A methionine sits amid the strands of this Microbacteriaceae nucleotidyltransferase, in a site it shares with a valine, a glutamine, a tyrosine and several arginines. A 64-residue minibinder meets that surface with two helices. All the structures and binding effects described here come from computation, and none has been measured at the bench.

The target sequence is: MTHATDIVSVWTDKGRPIRLVWRGTRYVVTDRPTPLQKTAWHDALTHPAGKLAGWRFQGCSVADGDVRMFDVRPNADGGWDLLRTYS

The binder starts as: QMNLEELNEAIKYYRYKVRNEGKEMSKLSIELSIKILRRVLRSDLLSPELRKEAKNVIEELKAR

Backbone model:
Amino acid sequence: MTHATDIVSVWTDKGRPIRLVWRGTRYVVTDRPTPLQKTAWHDALTHPAGKLAGWRFQGCSVADGDVRMFDVRPNADGGWDLLRTYS
Amino acid sequence: QMNLEELNEAIKYYRYKVRNEGKEMSKLSIELSIKILRRVLRSDLLSPELRKEAKNVIEELKAR
């Protein structure tokens, strides 16, 4: 599997992903998520360092121990988009 | 199968992790990181340079 773009369910603790469900499979986040920085600013900044666009992290399936990388981003609907996943 | 971009991104991610989080990585995180990097090393798509880098990152992770 190469790139996949999907919607995922992501649970956070203190704003950081801790668990994800993708296509019915539950994954526990197994490392410290890394911020994915967005640098596409127009002429105004609301924060000095910019806004976090999403997270990259390692997840491990509860059911079978499948380990994968996930890139996710919050979307406008209050959910999360899966930008890519690979294993 | 990971394509070449994904292989490169995985190697860069784990290189960053071991070098910047090192002592704070859990034993489980290290084990799973090595597992993914071993999958990366099974690919025929890696240049010799990326293959050497992936092997180096695995050794750095094992040294944790």

The binder's first helix lays Y13 and Y14 against that methionine, target M69, while its second covers target V67. Binder E5, E9 and E24 form salt bridges with target R84, R56 and R32, respectively. Each mutant is made from, and compared with, the best design so far, the parent sequence.

M2Q, in the binder's N-terminal loop, is predicted to destabilize the complex. The methionine rests against target Y86 and S87, whereas the glutamine mutant cannot be placed reliably. A polar amide is probably a poorer partner for the tyrosine ring.

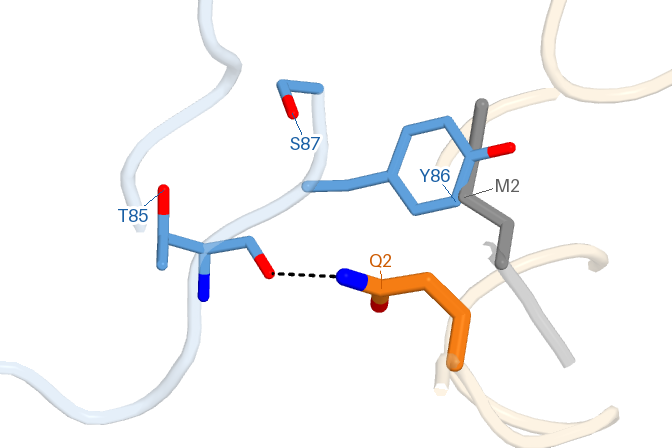
M2Q near target T85, Y86 and S87, with the old side chain in gray, the new one in orange and target residues in blue. Here and below, any dashes link polar atoms that lie close in one sampled model; only those that persist from model to model count as bonds in the text.

With K35Y, in the second helix, the modelled interface deteriorates sharply. The lysine only grazes target G65 and V67, and the mutant has no dependable bound arrangement. A rigid ring may be hard to fit here, but such light contacts do not explain so large a loss.

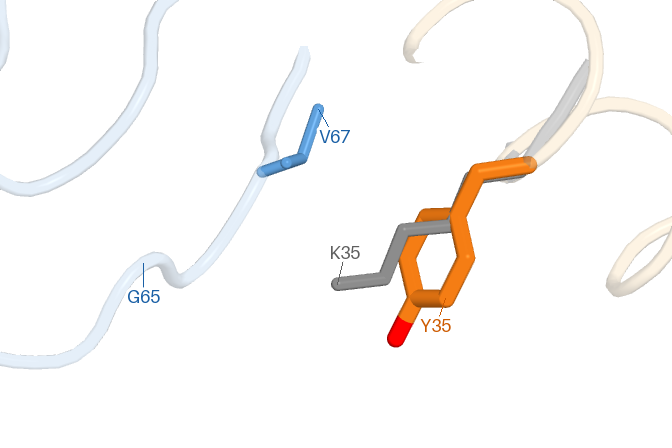
K35Y beside target G65 and V67.

Q1I, at the binder's N-terminus, is inferior by the score. The glutamine has no lasting contact with the target, and the mutant's placement is uncertain, so there is no particular interaction to blame.

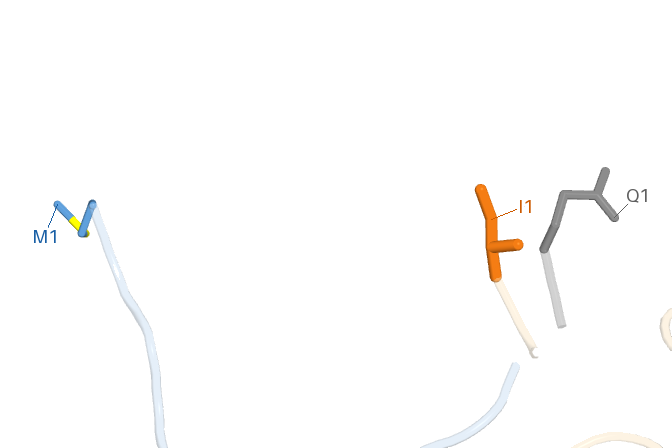
Q1I with target M1.

For K17Q, in the first helix, the predicted effect is negative. The lysine hydrogen-bonds to target T34 and the backbone of R32; with glutamine, no clear binding geometry emerges. The shorter, neutral side chain may struggle to serve both partners.

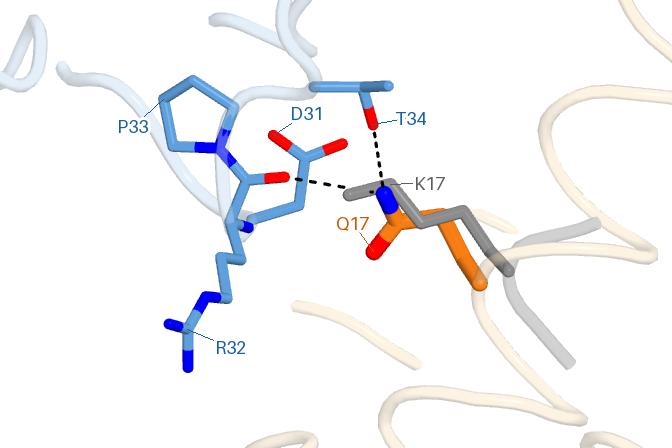
K17Q alongside target D31, R32, P33 and T34.

Q1S is superior by the score and enters the parent sequence. Neither glutamine nor serine holds a steady contact with the target here. Given the isoleucine result, a small polar residue may suit this chain end, though the contacts offer no explanation.

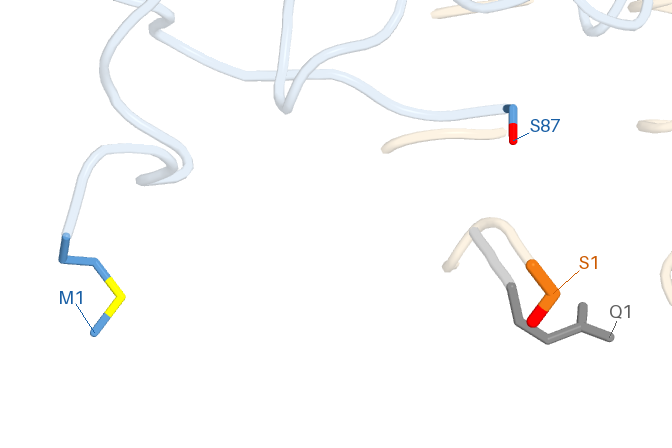
Q1S near target M1 and S87.

With R64Q, at the binder's other end, predicted binding is improved, and this swap is also kept. Neither side chain engages the target consistently. Shedding a positive charge could help against an arginine-rich site, but that is conjecture.

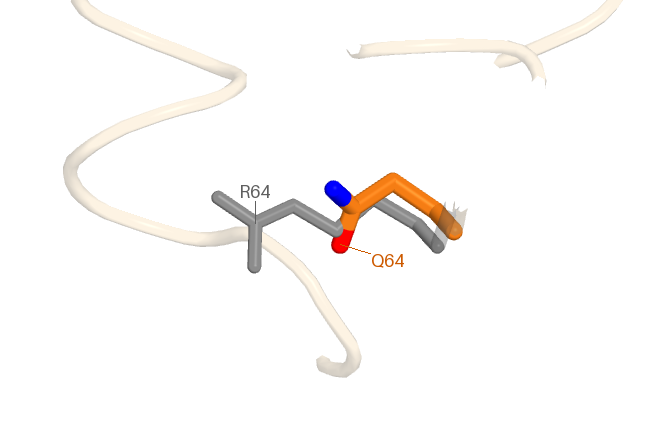
R64Q, with no target residue close enough to be drawn.

L32V, in the second helix, is predicted to destabilize the complex severely. The leucine nestles against target T30, C60 and V67, a largely nonpolar patch, and the valine mutant finds no convincing position on the target. One carbon shorter and less comfortable in a helix, valine probably covers the patch poorly.

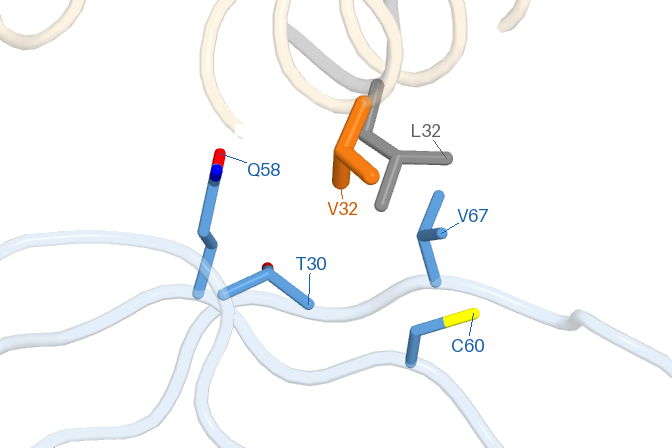
L32V among target T30, Q58, C60 and V67.

L32Y is far inferior by the score. Leucine's contacts with target T30, C60 and V67 again give way to a complex that cannot be modelled with confidence. Since a larger residue fares badly as well as a smaller one, the patch seems to select for shape.

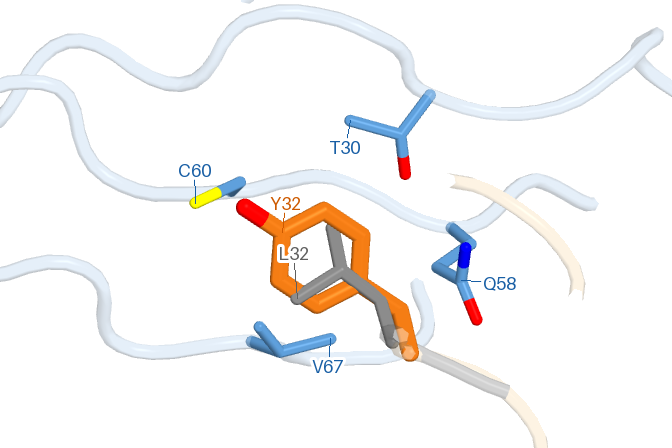
L32Y facing target T30, Q58, C60 and V67.

With E5F, in the first helix, the modelled interface improves greatly, and the swap joins Q1S and R64Q in the parent sequence. The glutamate's salt bridge to target R84 is replaced by phenylalanine packing against the same arginine. Neighbouring binder E6 now leans on R84 and takes over the salt bridge. Binder S1 also gains a backbone hydrogen bond to target S87, while binder I36 loses touch with target M69. Arginine offers both a charge and a surface for an aromatic ring, and the likely advantage is that the binder now uses both.

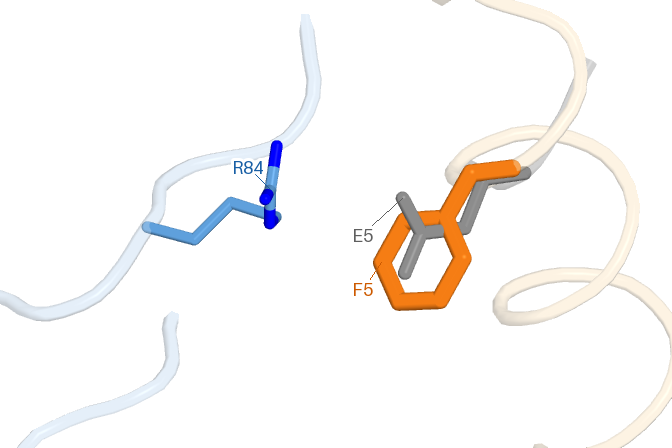
E5F next to target R84.

The predicted effect of L32S is strongly negative. Where leucine spans target T30, C60 and V67, serine leaves the binder without a well-defined placement. A small hydroxyl side chain presumably offers too little nonpolar surface.

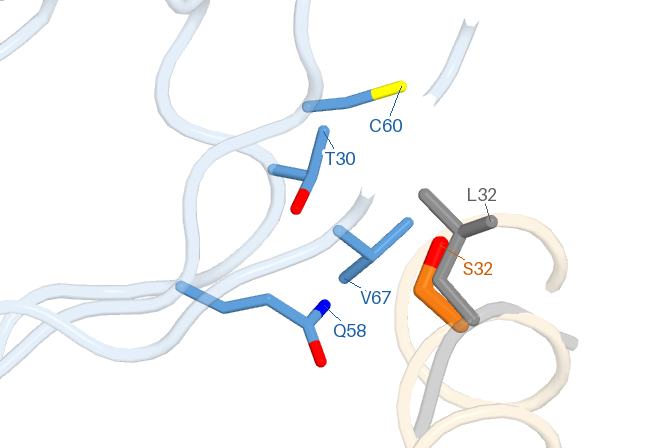
L32S with target T30, Q58, C60 and V67.

Y14A, in the first helix, reduces predicted binding. The tyrosine hydrogen-bonds to target Q58 and lies against M69, and alanine keeps neither contact. Binder S1 and E6 also let go of target S87 and R84, respectively. New contacts may partly compensate: binder L28 reaches target T30, and binder S29 and L32 engage target Q58.

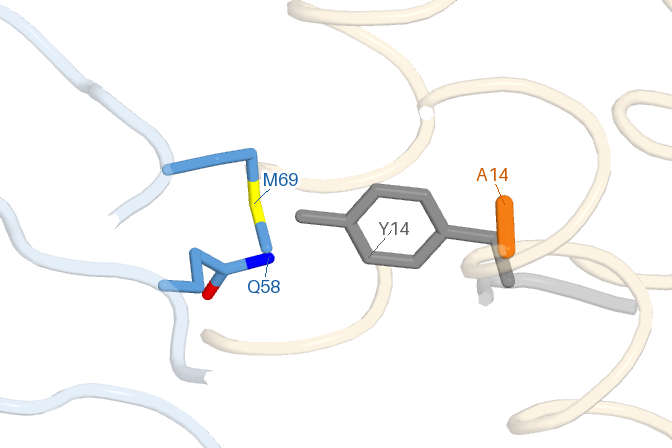
Y14A opposite target Q58 and M69.

S29H, in the second helix, makes the modelled interface deteriorate markedly. The serine hydrogen-bonds to the backbone of target T30, whereas histidine simply presses against T30 and D31. Binder K35 and I36 gain some packing, but the losses include the backbone hydrogen bond between binder S33 and target Q58. The bulkier ring probably disturbs a close approach of helix to target.

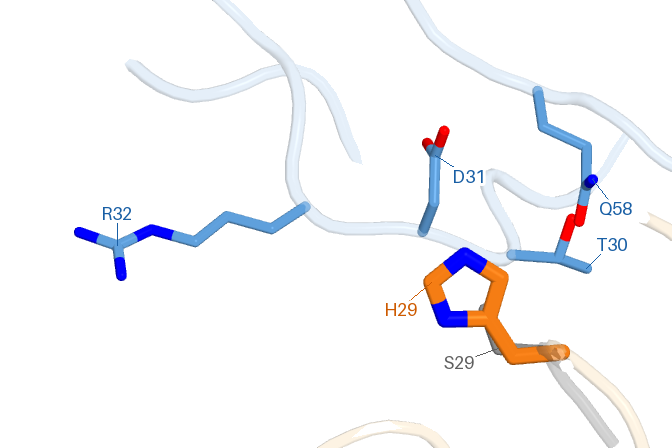
S29H near target T30, D31, R32 and Q58.

Y14F is predicted to destabilize the complex substantially. The ring still meets target M69, but without a hydroxyl it cannot hydrogen-bond to Q58. Binder S33 loses its backbone hydrogen bond with that glutamine too, and added packing by binder L32 and I36 does not make up the difference. Both swaps at position 14 point to the hydroxyl as important, although the contacts do not settle why phenylalanine costs more than alanine.

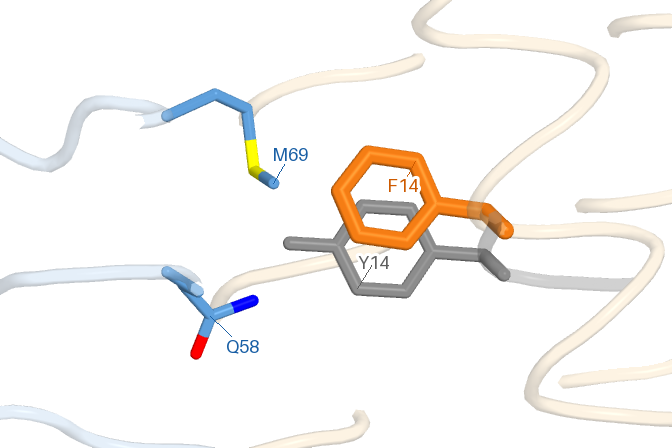
Y14F beside target Q58 and M69.

With R39K, in the second helix, predicted binding is greatly reduced. The arginine hydrogen-bonds to the backbone of target V67, while lysine merely brushes target D66, V67 and S87. Binder E6 also loses its hold on target R84. Because the charge is unchanged, arginine's reach and hydrogen-bonding geometry are probably what count.

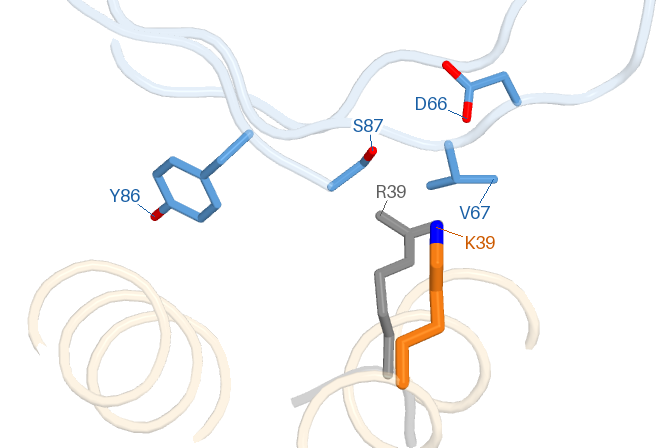
R39K with target D66, V67, Y86 and S87.

L32V, now made in the parent sequence carrying F5, is again far inferior by the score. This time the contacts can be read: valine touches target T30, Q58 and V67 but misses C60, which leucine reaches. Binder S29 gains hydrogen bonds to target Q58, yet binder F5 and E6 stop packing against target R84. Shortening this side chain may alter how the whole binder sits.

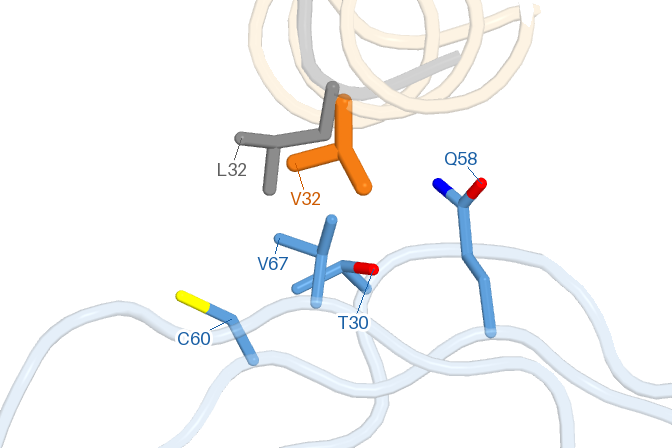
L32V set against target T30, Q58, C60 and V67.

E6R, in the first helix, has a large negative predicted effect. The glutamate lies against target R84 and Y86 and pairs with the charge of R84, while the mutant yields no trustworthy model of the complex. Reversing the charge plausibly turns attraction into repulsion.

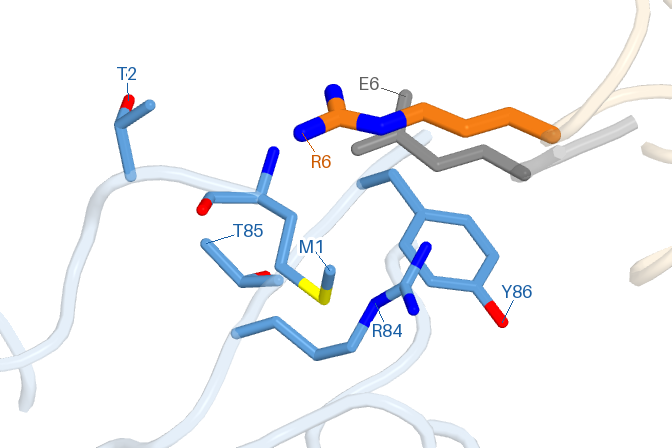
E6R near target M1, T2, R84, T85 and Y86.

Under E6I, the modelled interface deteriorates badly. Isoleucine retains the contact with target Y86 but gives up both the packing and the salt bridge with R84. Binder L7 and I36 pick up contacts with target Y86, while binder M2 comes away from target Y86 and S87. Taken with E6R, this suggests that the position needs its negative charge, and that nonpolar contact is no substitute.

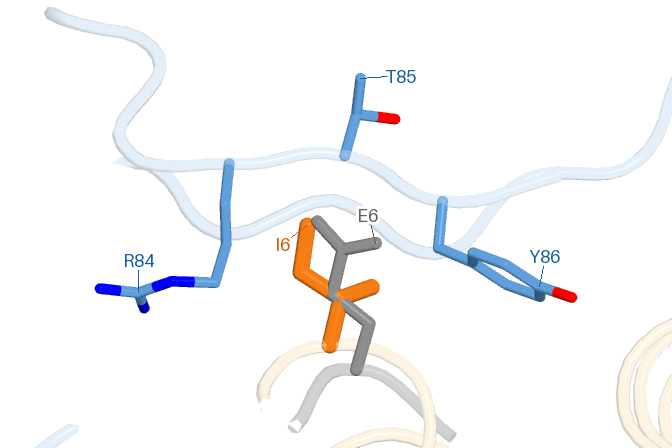
E6I alongside target R84, T85 and Y86.

The best design of the series carries Q1S, E5F and R64Q. It is far superior to the start by the score, and its interface is predicted with confidence.

Its sequence is: SMNLFELNEAIKYYRYKVRNEGKEMSKLSIELSIKILRRVLRSDLLSPELRKEAKNVIEELKAQ

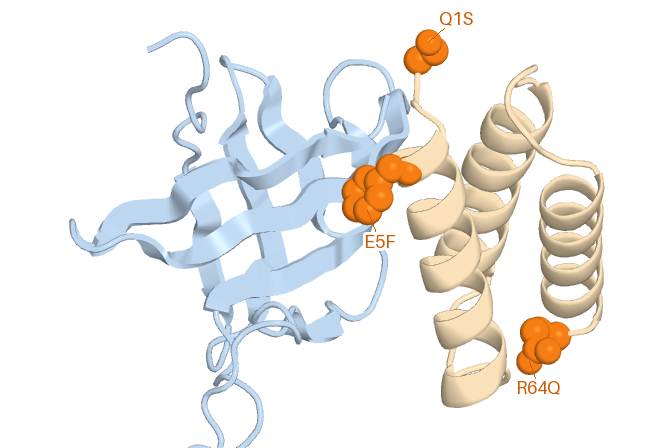
The whole final complex, with the target in pale blue, the binder in pale orange and the side chains changed by Q1S, E5F and R64Q as orange spheres.

Against this target, the predictions favor an aromatic ring at binder position 5 beside a glutamate at 6, so that target R84 has both a packing partner and a countercharge. They favor methionine at binder position 2 against target Y86, tyrosine at 14 to serve target M69 and Q58 together, and leucine at 32 across target T30, C60 and V67. Hydrogen bonds to the target's backbone come from binder K17, S29 and R39, each preferred to the one alternative tried. Binder E9, Y13, E24, S33 and I36 also make contacts, though no swap tests them. At the binder's ends, serine at 1 and glutamine at 64 are favored for less clear reasons.

The changes to avoid in the binder, on these predictions, are removing the acid at 6, dropping the hydroxyl at 14, putting a bulky ring at 29 or 35, and making the side chain at 32 either smaller or larger. Even conservative swaps such as Y14F, L32V and R39K carry large predicted costs, so this surface appears to want side chains matched in length and hydrogen-bonding groups as well as in general chemistry.